Scientist: The target is the Fe2OG dioxygenase domain of the PKHD-type hydroxylase PCC7424_1929 from Gloeothece citriformis: KIHSLLFSRYEVGMSYGTHIDNGLMGSNFWRSDVSFTLFLTAPKDYEGGELVIEGADDEKAYKLDLNSVLVYPSSTLHRVEPVTKGTRLVAVGWVQS

The starting design is an 86-residue minibinder: GRLRVRARPDGDVIRLHVEYDELPNPFEAVIRDGVVHFEALIAKDDPELGERGAEIYVLIAYRLKRRFGVAAFVFRYRPVDSAEVQ

Computed backbone of the complex, before any changes:
């Protein structure tokens, strides 16, 4: 079940620093195993704002098409690069596997 | 739910035939360059069915990532009438 869904809007100058998503959610110690990002603005409508997945040896940047989903473990280090033009809108959610 | 996957090489990709007992129809996916691609059919005229479908595809994506060791999943929602996913 999807246990949290948040809409996030990035205007010019906004970013999100490197982090993992919380592995324990809510007051009942609910565990989130899987995170996802649903892209809700087309890549041509903003600049910057890449979702960067930080691996052990490399980083991969994602700016997916409208209505695309990226799925990653909740323990994955990631960040959002500053938006330099336009607006980035996404929905972020968490699912226990 | 029970996930069944048949994989076959096809040139420089691997084709997957995926069945999940909570989905009405099997679907095809492709592993290309370590990334899994598929389309997720989501009911547009029934919000609860649409939300359930989205949850199922995310869980399937995660299980496929673990089974095949892929780096990421990219799937695209395709809105459909609920009759198509019965």
């Amino acid at each position: 079940k999807i246990h949290s869904l948040l809409f996030s809007r990035y205007e010019v100058g906004m970013s999100y620093g490197t982090h993992i998503d919380n592995g324990l959610m809510g007051s009942n110690f609910w565990r989130s195993d899987v995170s996802f990002t649903l892209f809700l603005t087309a890549p041509k409508d903003y600049e910057g704002g890449e979702l960067v997945i930080e691996g052990a040896d490399d980083e991969k940047a994602y700016k997916l098409d409208l209505n695309s989903v990226l799925v990653y473990p909740s323990s994955t280090l990631h960040r959002v690069e500053p938006v330099t033009k336009g607006t980035r809108l996404v929905a972020v959610g968490w699912v226990q596997s | 739910g029970r996930l069944r996957v048949r994989a076959r090489p096809d040139g420089d990709v691997i084709r997957l035939h995926v069945e999940y007992d909570e989905l009405p129809n099997p679907f095809e996916a492709v592993i290309r360059d370590g990334v899994v691609h598929f389309e997720a059919l989501i009911a547009k005229d029934d919000p609860e069915l649409g939300e359930r479908g989205a949850e199922i595809y995310v869980l399937i994506a995660y299980r496929l990532k673990r089974r095949f060791g892929v780096a990421a999943f990219v799937f695209r929602y395709r809105p459909v009438d609920s009759a198509e996913v019965q």

How does it sit on the target?

Colleague: The predictions give it no reliable placement. Every structure here, and every judgment of whether an edit helps, harms or preserves binding, is computed rather than measured.

Scientist: I'm considering ordering p.Val58Arg, in the binder's first helix. Does it bind better or worse than the start?

Colleague: Val58 has no assignable contacts. Worse; predicted binding drops. The variant can't be placed either, so contacts offer no explanation.

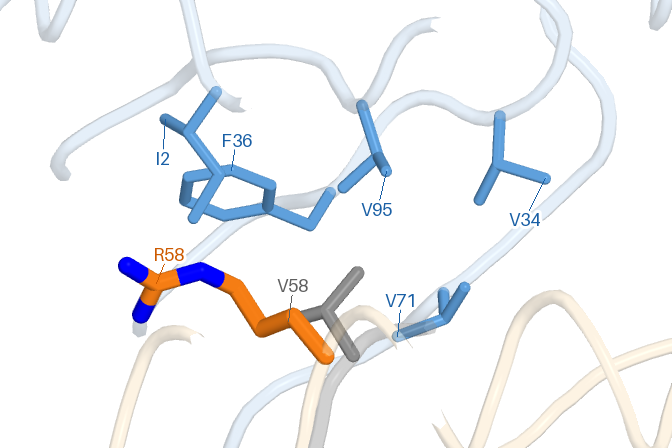
The p.Val58Arg edit, with the old side chain gray, the new one orange, and target residues including Phe36, Val71 and Val95 blue. The close-ups each come from a single predicted structure, whose polar contacts are dashed; only those that persist from model to model count as bonds in the text.

Scientist: Tell me whether p.Phe75Tyr, in the binder's fifth strand, raises, lowers or preserves binding.

Colleague: Phe75's partners are unknown. The edit is predicted to preserve binding. It only adds a hydroxyl to the ring, and placement stays uncertain.

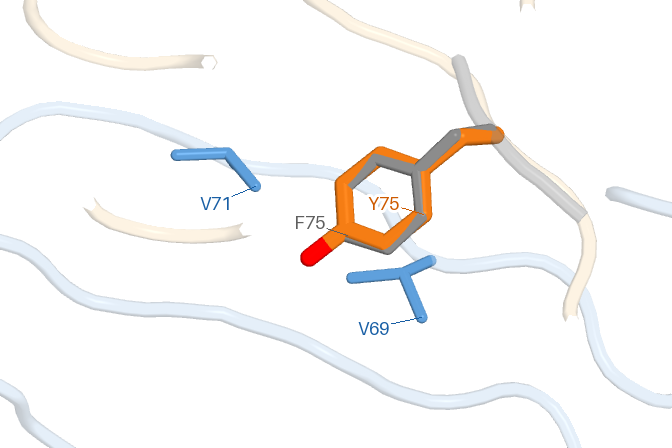
The p.Phe75Tyr edit with target Val69 and Val71.

Scientist: Should p.Val74Thr, next door, keep, gain or lose binding?

Colleague: What Val74 touches is also unclear. It's expected to keep binding. Threonine has valine's branched shape, but no dependable interface emerges.

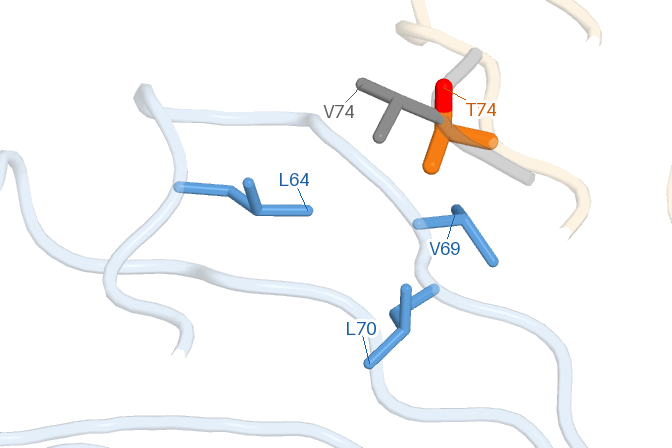
The p.Val74Thr edit with target Leu64, Val69 and Leu70.

Scientist: Would combining p.Phe73Arg, p.Phe75Ile and p.Arg76Asn on that strand make it bind any differently?

Colleague: None of the old residues has a settled contact. Yes, more weakly, by prediction. The variant remains unplaced, and no single edit can be blamed.

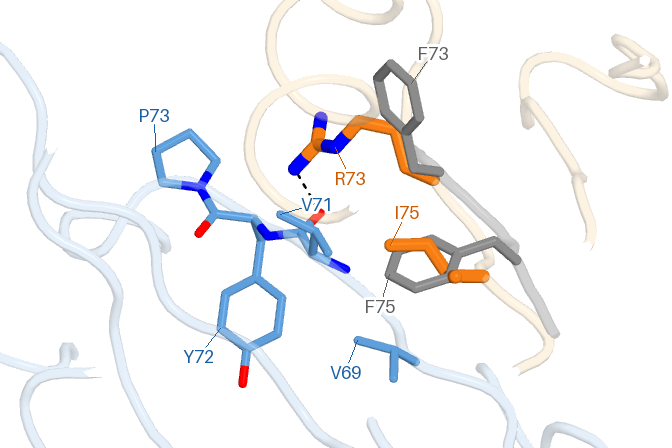
The p.Phe73Arg and p.Phe75Ile edits with target Val69, Val71, Tyr72 and Pro73.

Scientist: Is p.Tyr77Ser, further along the strand, better or worse?

Colleague: Tyr77's contacts are unresolved. Worse; computed binding falls. Serine gives up a large aromatic surface, though without a trustworthy pose the cause stays open.

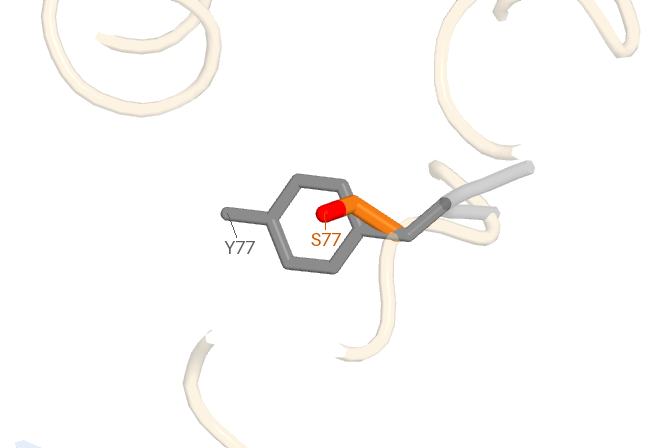
The p.Tyr77Ser edit, with the old binder laid onto the new pose.

Scientist: Does p.Leu59Val, in the first helix, raise, lower or preserve binding?

Colleague: I can't name partners for Leu59. The prediction is that binding is preserved. Valine is shorter and still hydrophobic, and the pose is still undetermined.

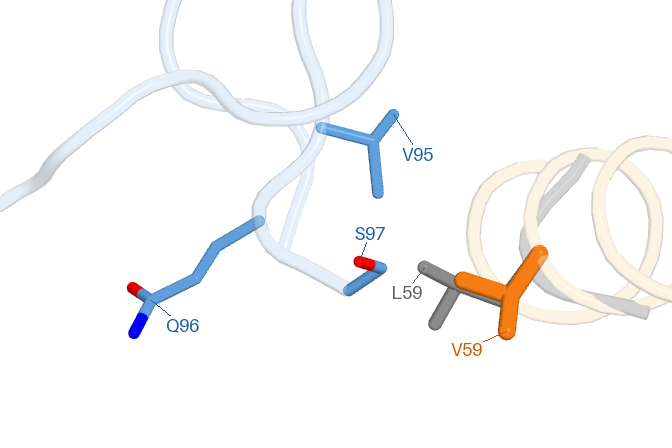
The p.Leu59Val edit with target Val95, Gln96 and Ser97.

Scientist: Is p.Ala54Phe, in the same helix, expected to keep, gain or lose binding?

Colleague: Ala54 has no established contacts. The variant is expected to gain binding, and becomes the working design. It has a defined pose, with Phe54 against target Phe36 and Val69. The ring probably anchors the helix on a hydrophobic patch that a methyl group could hardly cover.

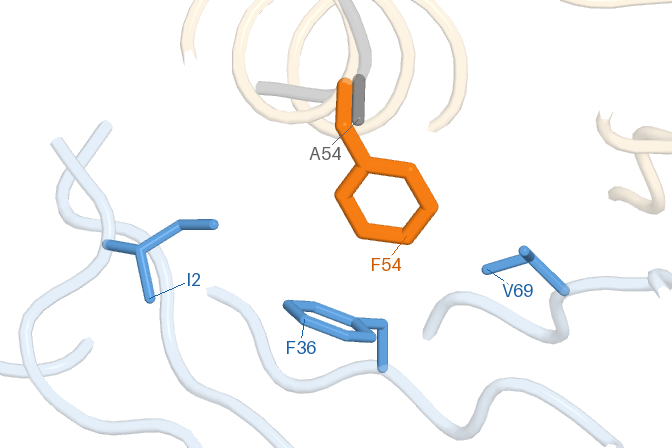
The p.Ala54Phe edit with target Ile2, Phe36 and Val69.

Scientist: Would p.Phe54Trp bind any differently from that working design?

Colleague: Phe54 rests on target Phe36 and Val69. Yes, more weakly, as modelled. Tryptophan keeps target Val69 but trades Phe36 for Leu38, suggesting that the larger ring fits this patch less well.

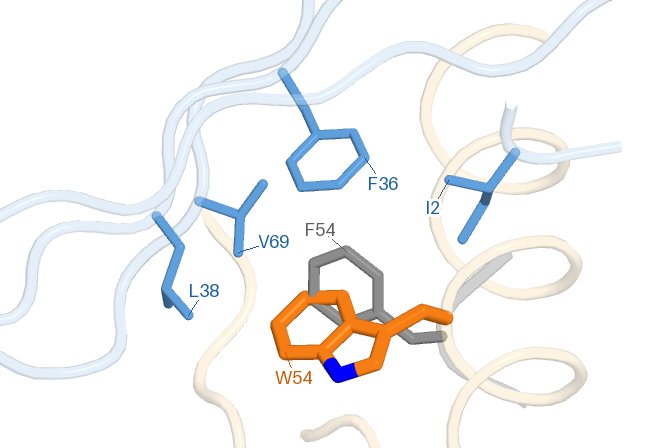
The p.Phe54Trp edit with target Phe36, Leu38 and Val69.

Scientist: If I order p.Glu55Trp, at the next helix position, do I get better or worse binding?

Colleague: Glu55 lies against target Lys1 and Ile2, hydrogen bonding to the latter's backbone. Worse; predicted binding drops. Tryptophan reaches target Ile2, Leu5, Phe36 and Val95 but lacks that bond. Binder Lys65 gains target Pro73, while binder Val58 and Tyr62 lose target Val71 and Pro73, respectively. The bulk may shift the helix.

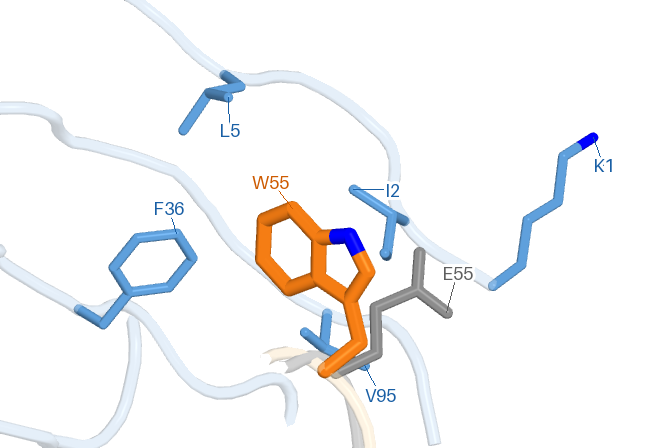
The p.Glu55Trp edit with target Lys1, Ile2, Leu5, Phe36 and Val95.

Scientist: Does p.Arg76Lys, in the fifth strand, raise, lower or preserve binding?

Colleague: Arg76 makes a salt bridge with target Asp65 and a hydrogen bond to target Leu66's backbone. Computed binding is preserved. Lysine only grazes target Asp65 through Ser68, so those polar bonds may contribute little overall. The edit isn't carried forward here.

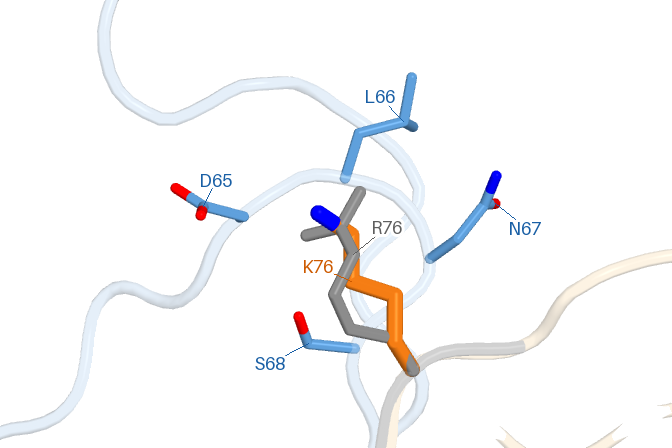
The p.Arg76Lys edit with target Asp65, Leu66, Asn67 and Ser68.

Scientist: Should p.Phe75Ser, p.Arg76Val and p.Tyr77Asn together keep, gain or lose binding?

Colleague: Phe75 and Tyr77 pack against target Val69 and Asn67, respectively, and pair with their backbones, while Arg76 holds target Asp65 and Leu66. A large loss is expected. The binder no longer has a reliable pose. Perhaps the strand pairing needs support from those side chains, but this trial can't separate them.

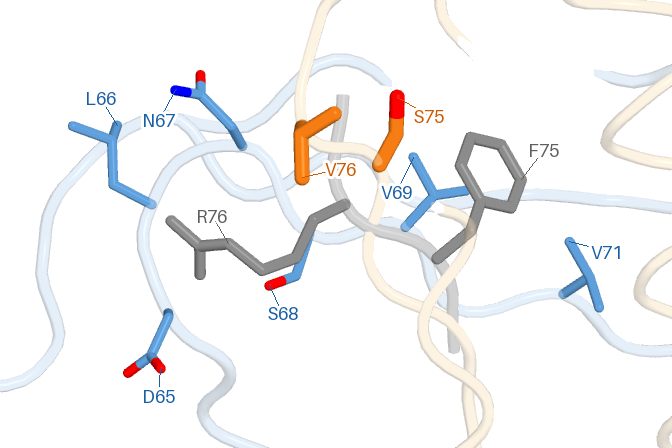
The p.Phe75Ser and p.Arg76Val edits with target Asp65, Leu66, Val69 and Val71.

Scientist: Would p.Phe73Ala, on the same strand, change binding?

Colleague: Phe73 only brushes target Val69, Leu70 and Val71. Yes, it's predicted to bind far more strongly, and this becomes the working design. Ala73 forms a backbone-to-backbone hydrogen bond with target Val71. Binder Glu55 gains target Val95 and loses its bond to target Ile2. Removing the ring plausibly lets the strands approach and extend their pairing.

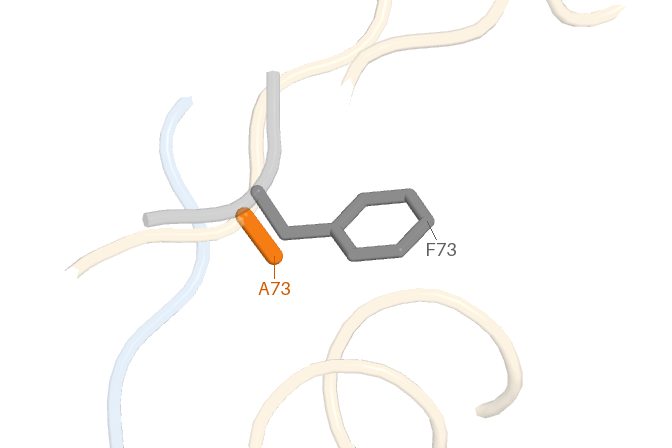
A close-up of the p.Phe73Ala edit.

Scientist: Is the neighbouring p.Val74Ala better or worse than the working design?

Colleague: Val74 sits against target Leu64. Neither; predicted binding is about the same, so valine stays. Alanine just skims target Leu64, Val69 and Leu70, while binder Lys65 gains target Pro73 and binder Tyr77 gains target Leu38. Those changes may offset each other.

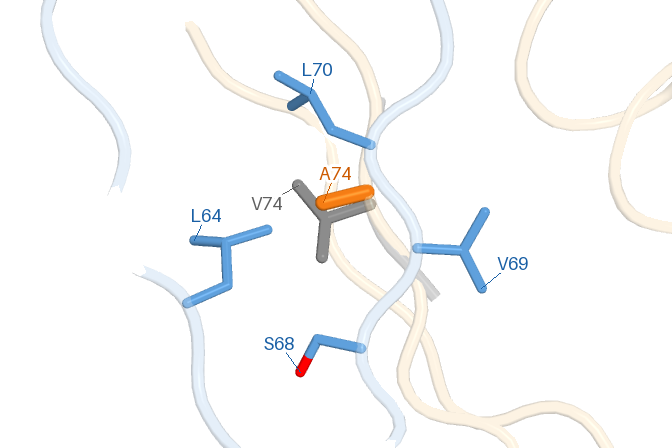
The p.Val74Ala edit with target Leu64, Val69 and Leu70.

Scientist: Tell me whether p.Val35Thr, in the fourth strand, raises, lowers or preserves binding.

Colleague: Val35 has no lasting target contact. The edit preserves modelled binding. Threonine finds no steady partner either, which probably explains it. The working design is unchanged.

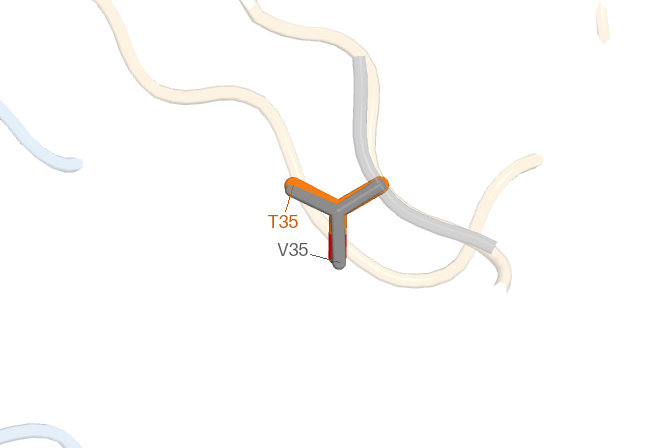
A close-up of the p.Val35Thr edit.

Scientist: Take p.Ala71Trp and p.Ala72Tyr, in the loop before the fifth strand, with p.Phe75Lys. Is binding kept, gained or lost?

Colleague: Ala71 grazes target Lys60 and Tyr62, and Ala72 rests on that tyrosine. Phe75 pairs with target Val69's backbone and covers target Val69 and Val71. The predicted loss is large, and no dependable pose remains. Crowding at the loop or a charge against the valines could each be responsible.

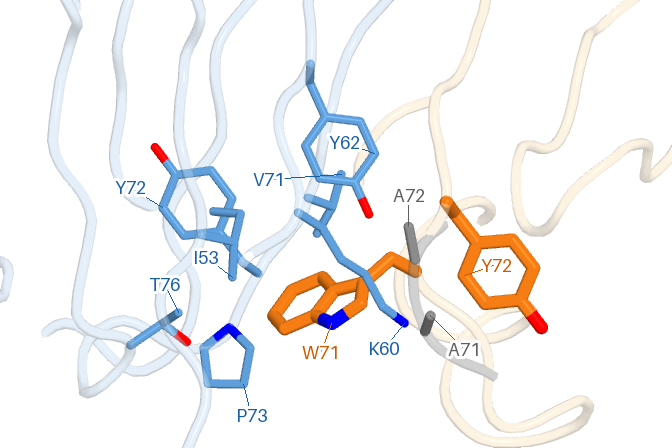
The p.Ala71Trp and p.Ala72Tyr edits with target residues including Ile53, Lys60 and Tyr62.

Scientist: Would p.Glu55Val, back in the helix, bind any differently?

Colleague: Glu55 now touches target Lys1 and Val95 and hydrogen bonds to that lysine's backbone. No, essentially no differently in the prediction, so glutamate stays. Valine contacts target Lys1, Ile2 and Val95. Its compact packing may make up for the bond without tryptophan's disruption.

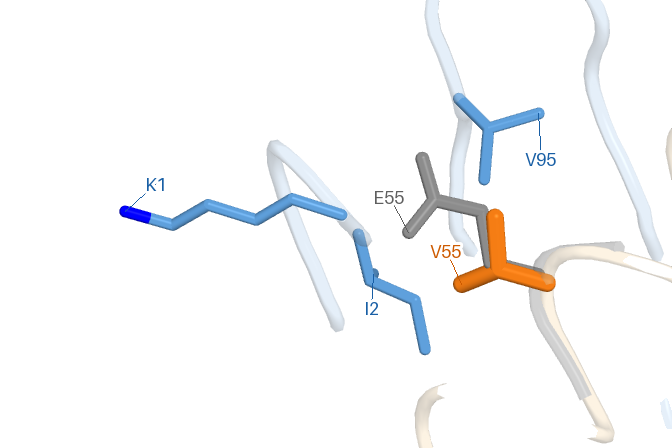
The p.Glu55Val edit with target Lys1, Ile2 and Val95.

Scientist: I'm weighing an order for p.Ala61Val, also in that helix. Better or worse?

Colleague: Ala61 lies against target Val71. Far worse; predicted binding drops sharply. Valine still touches target Val71, but binder Phe75 loses that contact, while binder Glu55 regains its bond to target Ile2's backbone. The extra methyl groups probably wedge a tight junction apart.

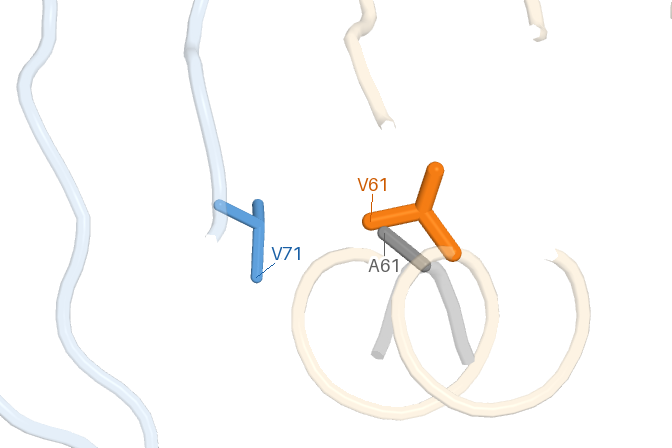
The p.Ala61Val edit with target Val71.

Scientist: Does combining p.Val35Thr, p.Val74Ala and p.Arg76Lys, across the fourth and fifth strands, raise, lower or preserve binding?

Colleague: Val35 has no steady partner, and Val74 touches target Leu64. Arg76 has a salt bridge to target Asp65, packing with target Asn67 and a hydrogen bond to target Ser68. The combination raises predicted binding and becomes the working design.

Thr35 now packs against target Tyr62 and hydrogen bonds to it, while Ala74 and Lys76 make only glancing contacts. Binder Asp33 gains a backbone hydrogen bond to target Lys60, and binder Lys65 and Ala72 gain target Pro73 and Leu70, respectively. Each edit looked neutral alone, although p.Arg76Lys was judged on an earlier working design. Together they may let the binder settle differently, but none earns sole credit.

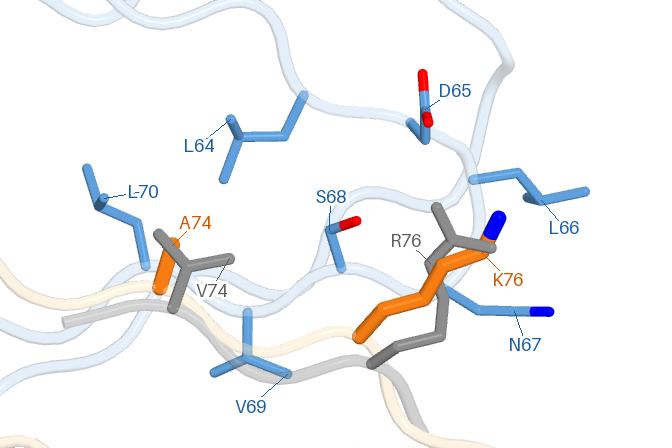
The p.Arg76Lys and p.Val74Ala edits with target Leu64 through Leu70.

Scientist: Which design ranks best overall?

Colleague: The one carrying p.Val35Thr, p.Ala54Phe, p.Phe73Ala, p.Val74Ala and p.Arg76Lys. It's predicted to bind far better than the start, with a confidently modelled interface.

Its sequence is: GRLRVRARPDGDVIRLHVEYDELPNPFEAVIRDGTVHFEALIAKDDPELGERGFEIYVLIAYRLKRRFGVAAAAFKYRPVDSAEVQ

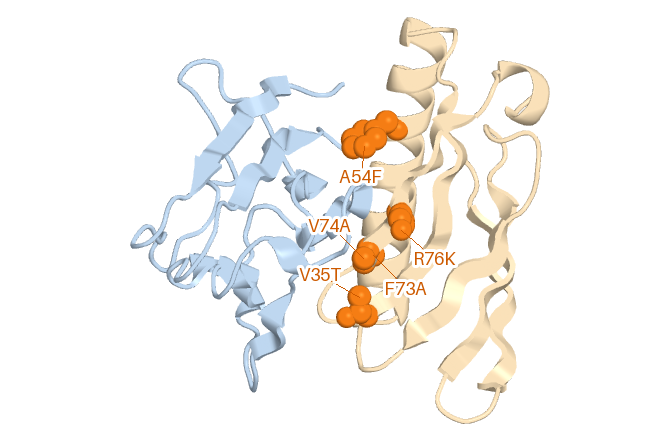
The whole final complex, with the target pale blue, the binder pale orange and side chains that differ from the start as orange spheres.

Scientist: What does this target want from a binder?

Colleague: The predictions favor a paired strand beside a closely fitted helix. Binder Ala73, Phe75 and Tyr77 make backbone hydrogen bonds with target Val71, Val69 and Asn67, respectively. A small side chain is favored at 73, and aromatic rings appear to suit 75 and 77, though the ring at 75 is removed only in combined edits.

On the helix, Phe54 covers target Ile2, Phe36 and Val69, Val58 meets target Phe36, Val71 and Val95, and little Ala61 fits against target Val71. Binder Leu59, Tyr62 and Lys65 extend that surface. Away from the helix, binder Asp33 forms a salt bridge with target Lys60, and binder Thr35 offers a hydroxyl to target Tyr62 when accompanied by Ala74 and Lys76.

On the binder, the predictions disfavor tryptophan at 54 or 55, arginine at 58, serine at 77, and especially valine at 61. They also disfavor combinations that strip the strand's aromatic rings or join a bulky loop to a charge at 75. They favor enough hydrophobic surface to cover the target's patch, with small residues wherever the two proteins need to come close.